# Changing an antibody Fv against a DUF7668 domain, residue by residue

A leucine in one of the target's loops drew side chains from both the heavy chain (HC) and the light chain (LC) of the starting antibody. It belonged to a site made mostly of loops on a DUF7668 domain-containing protein from Pseudomonadota. All structures and binding outcomes here are computational predictions, and none came from an assay.

Target: MQSMDCAAVDLVKHVVELLVAGEFDAAAQVASYSRLSAEDIAEAIRSYGCILINPPSHVWQELDVISVAIAAQPTWSVVCNLWTLEEGRSDLSLVCTIAMPAGIDGPSIEIDGIYVR

Starting Fv: VH: EVQLQESGPSLVKPSQTLSLTCSVTGDSITSEIWSWIRKFPGNKLEYMGYISYGGSAYYHPSLKSRISITRDTSKNQYYLQLNSVTTEDTATYYCASVTGDVWGAGTTVTVSS VL: DIVLTQSPATLSVTPGDSVSLSCRASQSLDKKVHWYQQKSHESPRLLIKYASTLESGIPSRFSGSGSGTDFTLSINSVETEDFGMYFCQQQKKLPLTFGGGTKLEIK

Computed backbone of the complex, before any changes:
């Protein structure tokens, strides 16, 4: 199992918590690079039509993570199922890229998409 | 069979803190989302909030400054704390699953001098 | 907040009558409405979920219909145990809200 540094996992968790709180501007701002605007994020969640909730704690130990071997710095692709009041674990997923660039304190995150899988 | 039982005081003085316990049997409190709901005199129901799988809570915006919902997984209990109560907090308080298929019997709390 | 308006506030009927209770939402809920019964001295009891799905153990004389903003709970041939309060509740958007209720009473 590929695992990320605790700080990187905490960053993914923080983004999910912002999505659950409906703080889409803040979520986009945490991601220095986001392919989705705050409005794109809001629309993806609204069109799915369920109420997001915070995942149980075991989720953060079991993230679906793939190391990106060709990257110039340590980089991971992460898929995180979102959770809903209606379904529990849902088919709606946050897809993001985590990097540990040289010369920067801690990890950075890019929001790649919010997709139904 | 899942059962919920509320416990706590039936009388609380204004400005004090209302504390209630919901004891859950027949299911783990980490396997479901659990809520607090109250019914005022006059038959009005209010969803006060809930505690989710991971232990995070949601609170009704009108209560957010004075409500806390917590749990103790080792005792299979979750709790309501409502600070700075007034007579307008007089109600019957229920614990329930968030889906509403299981409810406690309810406990009537009067806020009075 | 999504406001649910229930009508009538009180409905007086004789056992054997068939009745319909209305719940109207201030914005579209799609089908994310649930119906509860509460008899005197009892906790609420879930009857119908998602507008039309009958909860396990609920008599078939209860049914629900509607989508969007207008929802109906129907009781075919009211029985004496059916008297009490009926509430609709929305699960579309936080905060979750209840209607003001309809009292079904004997006349």
């Amino acid at each position: 199992m590929q695992s990320m540094d605790c700080a990187a996992v905490d960053l993914v968790k923080h983004v999910v918590e912002l999505l659950v709180a409906g703080e889409f501007d803040a979520a986009a701002q945490v991601a220095s690079y986001s392919r989705l605007s705050a409005e794109d994020i809001a629309e993806a969640i609204r069109s799915y039509g369920c109420i997001l909730i915070n995942p149980p704690s075991h989720v953060w130990q079991e993230l679906d993570v793939i190391s990106v071997a060709i990257a110039a710095q340590p980089t991971w692709s992460v898929v995180c199922n979102l959770w809903t009041l209606e379904e529990g674990r849902s088919d709606l997923s946050l897809v993001c890229t985590i990097a540990m660039p040289a010369g920067i304190d801690g990890p950075s995150i890019e929001i790649d998409g919010i997709y139904v899988r | 069979e899942v059962q919920l039982q509320e416990s706590g005081p039936s009388l609380v003085k204004p400005s004090q803190t209302l504390s209630l316990t919901c004891s859950v049997t027949g299911d783990s409190i980490t396997s479901e989302i659990w809520s607090w709901i109250r019914k005022f005199p006059g038959n009005k129901l209010e969803y006060m909030g809930y505690i989710s799988y991971g232990g995070s809570a949601y609170y009704h915006p009108s209560l957010k400054s004075r409500i806390s919902i917590t749990r103790d997984t080792s005792k299979n209990q979750y709790y309501l704390q409502l600070n700075s109560v007034t007579t307008e907090d007089t109600a019957t308080y229920y614990c329930a699953s968030v889906t509403g298929d299981v409810w406690g019997a309810g406990t009537t709390v009067t806020v009075s001098s | 907040d999504i406001v649910l308006t229930q009508s009538p506030a009180t409905l007086s009927v004789t056992p054997g009558d068939s009745v319909s209770l209305s719940c109207r939402a201030s914005q579209s809920l799609d089908k994310k409405v649930h119906w509860y019964q509460q008899k005197s001295h009892e906790s609420p009891r879930l009857l119908i979920k998602y507008a039309s799905t009958l909860e396990s153990g609920i008599p078939s004389r209860f049914s629900g219909s509607g989508s969007g903003t207008d929802f109906t709970l129907s009781i075919n041939s009211v029985e004496t145990e059916d008297f009490g309060m009926y509430f609709c509740q929305q699960q579309k958007k936080l905060p979750l809200t209840f209607g003001g209720g309809t009292k079904l009473e004997i006349k």

Numbering is sequential along each chain, and residues without an HC or LC label are the target's.

That leucine, Leu85, packed against HC Ile33, HC Tyr50, HC Val98 and LC Gln91. CDR-H2 lay along target Ile53 to Pro56, with HC Ser56 hydrogen bonded to Asn54, while the light chain reached Gly49, Ile51 and Glu86. Each variant was built on and compared with the best design so far, the incumbent.

## HC Y50I/G54L/LC K92Y

This variant was expected to be a far weaker binder than the start. HC Tyr50 had packed on Leu85, HC Gly54 had grazed Pro55, Pro56 and Ser57, and LC Lys92 had brushed Ile51. No reliable pose emerged afterwards. Leucine may have crowded the space beside the prolines, but the three changes could not be separated.

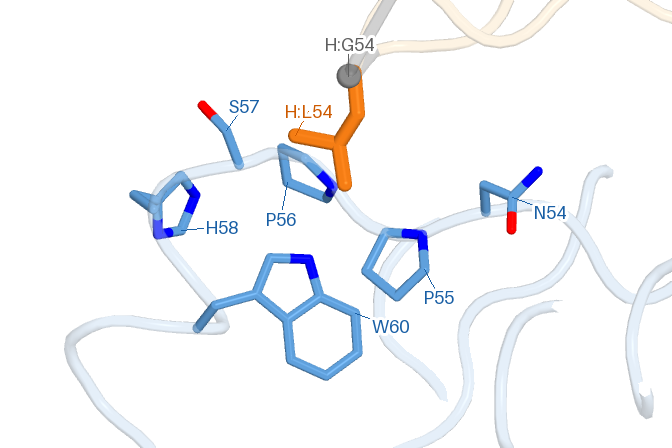
HC G54L laid onto the earlier pose near target Asn54 to Ser57, with the old side chain gray, the new one orange and target residues blue. Only one of the repeated predictions is pictured each time, with dashes for its possible hydrogen bonds; only those that persist from model to model count as bonds in the text.

## HC S52D

With this change, the Fv was expected to be a much stronger binder, and it became the incumbent. In CDR-H2, HC Ser52 had hardly reached Asn54. Aspartate packed against Ile53 and Asn54 and hydrogen bonded to both the backbone and side chain of Asn54. A short carboxylate is well suited to accepting bonds from amide NH groups, which probably outweighed HC Tyr53 losing its contact with Gly88.

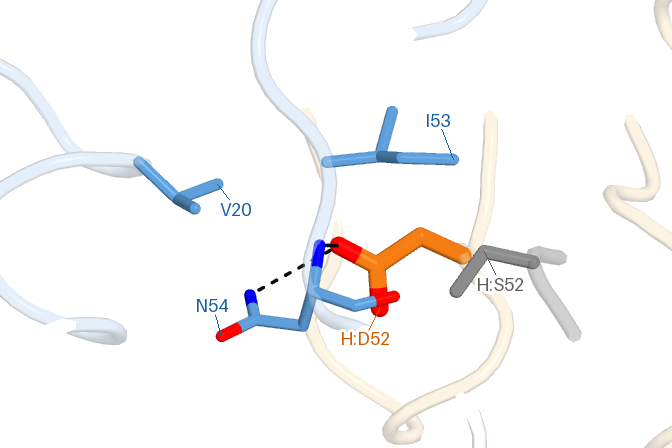
HC S52D with target Val20, Ile53 and Asn54.

## LC L94F

The phenylalanine variant was expected to be a weaker binder and was dropped. LC Leu94 in CDR-L3 had packed on Ile51, which the ring only skimmed. HC Tyr58 gained packing on Val20 and Ile53 and a bond to the Asn54 backbone. However, HC Ile33 left Ile53, and HC Asp52 lost its packing and side-chain bond with Asn54. The bulkier residue seemed to have shifted the fit across both chains.

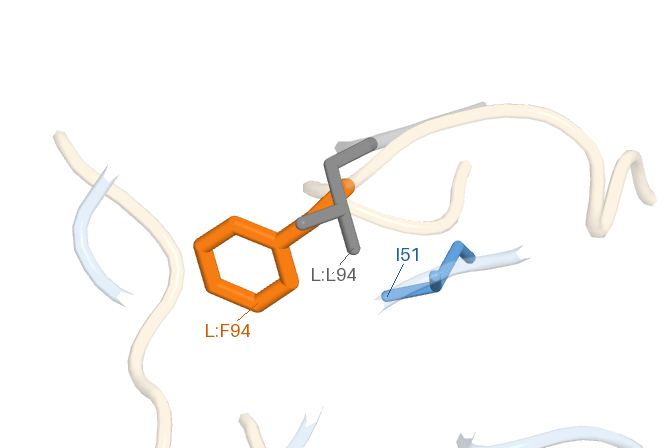
LC L94F beside target Ile51.

## HC Y50G/D52E/LC L96Y

Together, these changes were expected to give a far weaker binder. They removed the HC ring that packed on Leu85, lengthened the acid bonded to Asn54, and enlarged a CDR-L3 residue that had just touched Ile51. Glutamate keeps the charge but may have overshot its partner. Without a dependable pose or separate variants, that remained a guess.

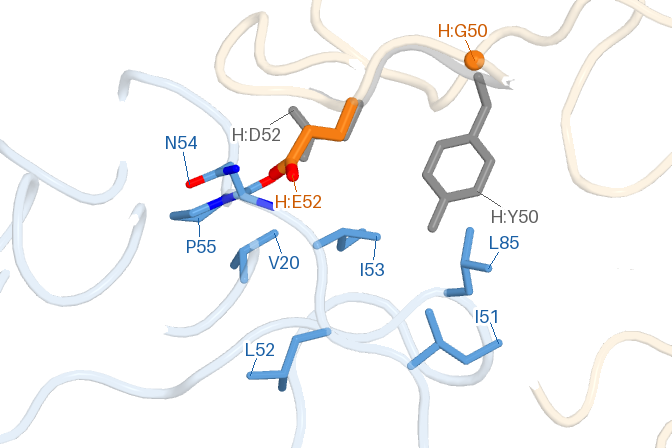
HC Y50G/D52E laid onto the earlier pose near target Ile53, Asn54 and Leu85.

## LC K32V

A weaker binder was expected from this change, so the incumbent stayed. LC Lys32 in CDR-L1 had formed a salt bridge with Glu86 and a hydrogen bond to the Gly49 backbone. Valine, short and uncharged, could make neither and only grazed Glu86. LC Lys92 took over the bond to Gly49 and LC Tyr50 packed on Glu86, but HC Ile33 lost Leu85. The new contacts apparently did not make up for the ion pair.

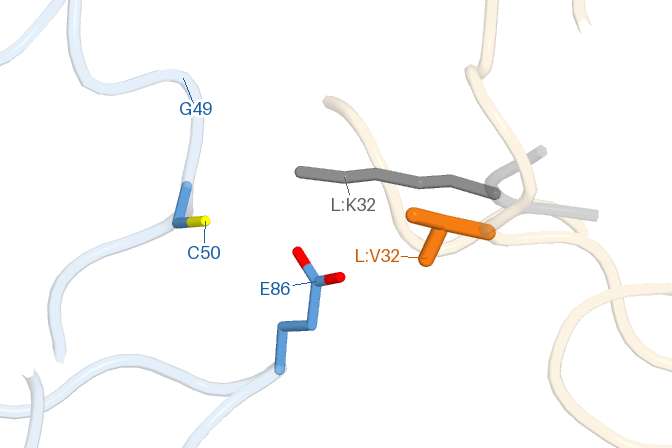
LC K32V with target Gly49, Cys50 and Glu86.

## HC D52M

Methionine here was expected to make a much weaker binder. It still packed on Ile53, but its thioether replaced none of the aspartate's bonds to Asn54. HC Tyr53 regained Gly88, while HC Ile33 lost Ile53 and HC Tyr50 lost Leu85. This suggested that the value of HC Asp52 lay in polar bonds, which may also have held its neighbors in place.

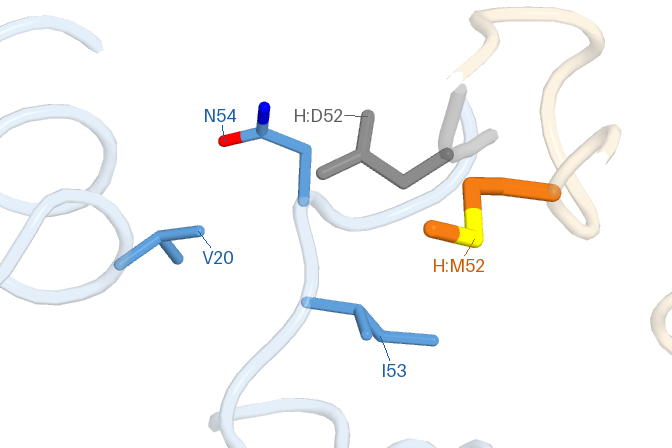
HC D52M with target Val20, Ile53 and Asn54.

## HC Y53L

This variant was expected to be a stronger binder and took over as incumbent. Leucine in CDR-H2 packed on Ile53, Pro56 and Trp83, just as tyrosine had, so the contacts did not explain the gain. A smaller aliphatic side chain may simply have fitted this nonpolar patch more comfortably.

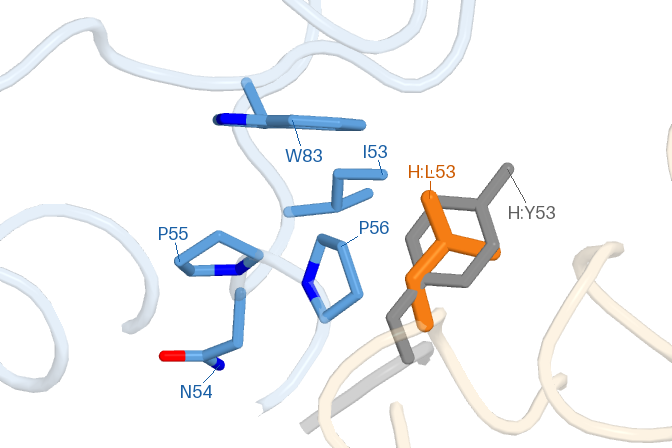
HC Y53L with target Ile53, Pro56 and Trp83.

## LC D30R

The result was expected to be a comparable binder, and the change was not kept. Neither aspartate nor arginine at this CDR-L1 position made lasting contact with the target, which probably explained why reversing the charge mattered so little.

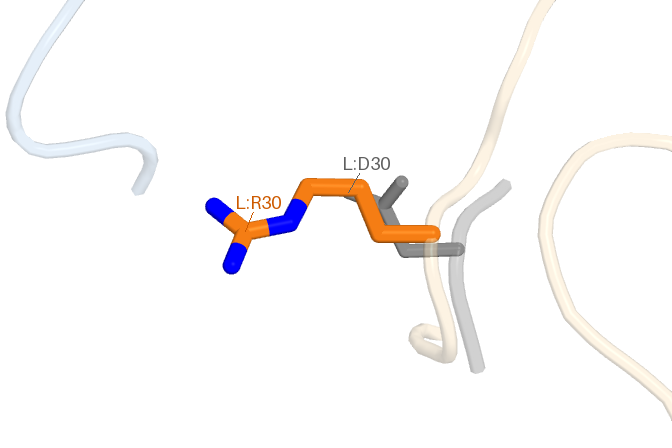
LC D30R, with no target residue close enough to be drawn.

## HC G54R

Arginine at this position was expected to yield a far weaker binder. In the incumbent, HC Gly54 made backbone-to-backbone hydrogen bonds with Asn54 and Pro55, and the variant had no trustworthy pose. Glycine allows close approach and backbone angles that other residues resist, and either property could have been needed here.

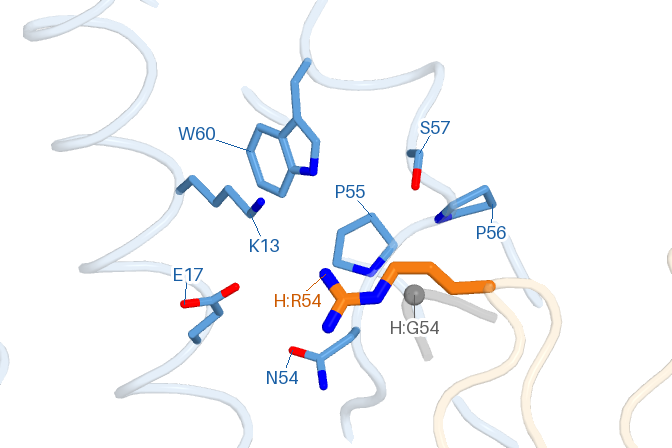
HC G54R near target Asn54, Pro55, Pro56 and Ser57.

## HC I33V/LC D30R/K92G

The combination was expected to be a stronger binder, and all three changes were carried forward. HC Val33 in CDR-H1 kept Leu85 but gave up the isoleucine's packing on Ile53. LC Arg30 still made no steady contact, LC Gly92 brushed Ile51 as lysine had, and LC Gln91 stopped packing on Leu85.

No new contact accounted for the gain. Since LC D30R had made little difference alone, the two smaller residues were the likelier cause, though neither was isolated.

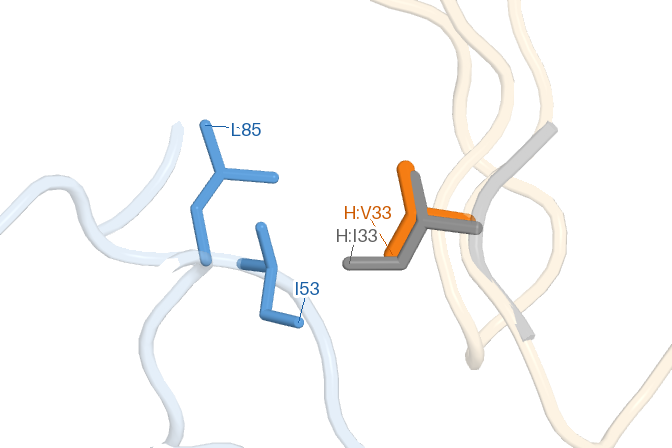
HC I33V with target Ile53 and Leu85.

## HC Y50G/LC K32Y/L96F

A much weaker binder was expected from this set, and it could not be placed on the target with confidence. HC Gly50 had no side chain to offer Leu85, and LC Tyr32 had no charge to pair with Glu86. LC Phe96 added bulk where leucine had lightly touched Ile51. Any of these could have contributed.

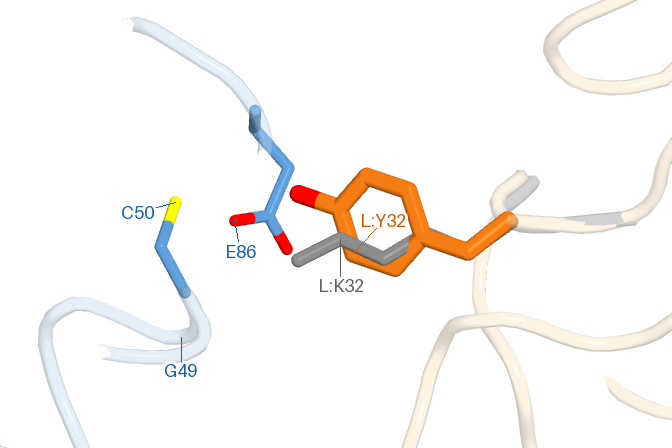
LC K32Y laid onto the earlier pose near target Gly49, Cys50 and Glu86.

## HC V33S/Y50R/G54A

This variant was expected to be a far weaker binder and had no reliable pose. Two HC side chains that had packed on Leu85 became polar or charged, a poor chemical match for leucine. Alanine also added a methyl where the HC backbone had bonded to Asn54 and Pro55. The share of each change was unknown.

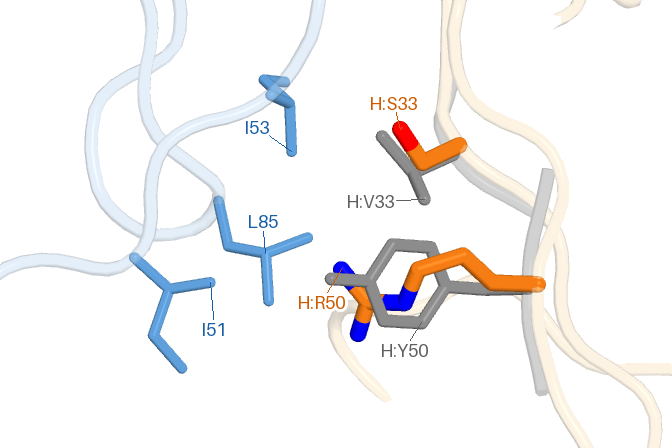
HC V33S/Y50R laid onto the earlier pose near target Ile51, Ile53 and Leu85.

## HC D52V

With valine, the Fv was expected to be a much weaker binder. No convincing pose was found. Valine is about as compact as aspartate, but its side chain cannot hydrogen bond to Asn54, so small size alone appeared insufficient.

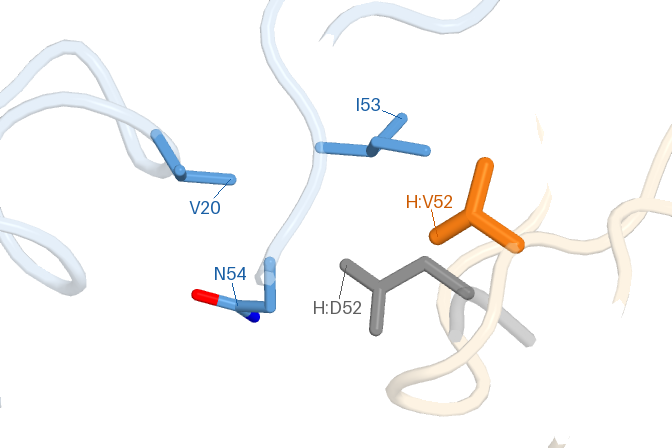
HC D52V with target Val20, Ile53 and Asn54.

## HC D52R

This change was expected to produce a far weaker binder, again without a dependable pose. Arginine is long and donates hydrogen bonds, so it presumably could not stand in for a short acceptor tucked against Ile53 and Asn54.

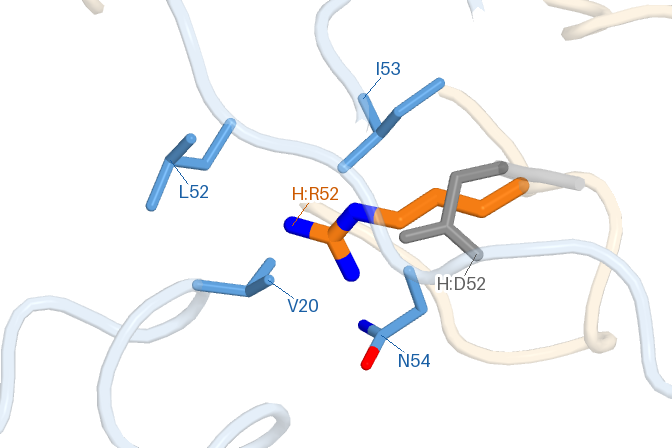
HC D52R laid onto the earlier pose near target Val20, Ile53 and Asn54.

## HC D52L/L53F/LC Q91N

The triple variant was expected to be a much weaker binder, and its placement was uncertain. HC Leu52 lacked the carboxylate that had bonded to Asn54, and HC Phe53 returned a ring to the patch of Ile53, Pro56 and Trp83. LC Asn91 shortened a residue that had only grazed Ile51, Leu85 and Glu86. The single changes at HC 52 made the lost aspartate the main suspect.

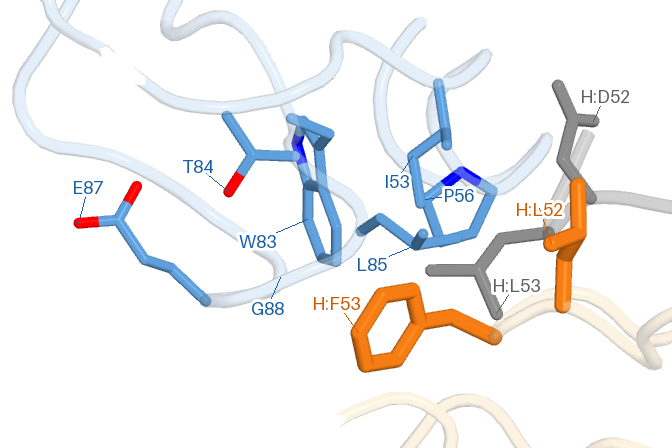
HC D52L/L53F near target Ile53, Pro56, Trp83 and Leu85.

## The best design

The last incumbent carried HC I33V/S52D/Y53L/LC D30R/K92G. It was expected to be a far stronger binder than the start, and its interface was predicted with confidence.

Final Fv: VH: EVQLQESGPSLVKPSQTLSLTCSVTGDSITSEVWSWIRKFPGNKLEYMGYIDLGGSAYYHPSLKSRISITRDTSKNQYYLQLNSVTTEDTATYYCASVTGDVWGAGTTVTVSS VL: DIVLTQSPATLSVTPGDSVSLSCRASQSLRKKVHWYQQKSHESPRLLIKYASTLESGIPSRFSGSGSGTDFTLSINSVETEDFGMYFCQQQGKLPLTFGGGTKLEIK

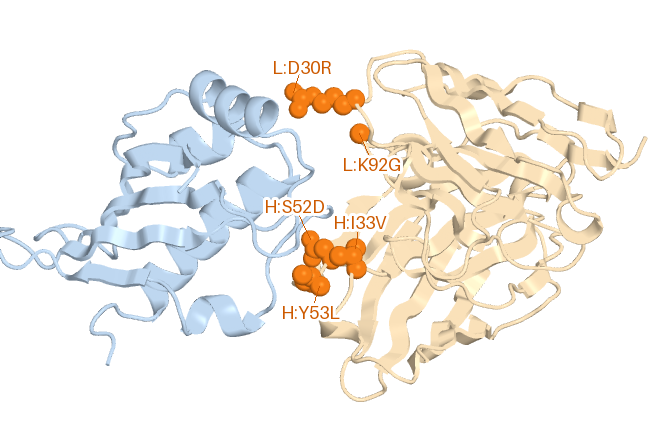
The final complex, with the target pale blue, the binder pale orange and side chains that differ from the start as orange spheres.

## What this target wants

The predictions favored a close polar fit around target Asn54: a short acceptor, aspartate, at HC 52 and glycine at HC 54, with HC Ser56 adding a hydrogen bond. Nonpolar packing surrounded this. Leucine was preferred to tyrosine at HC 53 against Ile53, Pro56 and Trp83, and to phenylalanine at LC 94 against Ile51. HC Val33, Tyr50 and Val98 covered Leu85, while LC Lys32 supplied the reach and positive charge for Gly49 and Glu86.

The predictions argued against hydrophobic or long side chains at HC 52, bulk at HC 54, a ring at LC 94 and removing the charge at LC 32. Every variant that replaced HC Tyr50 also fared poorly, although that position was never changed alone.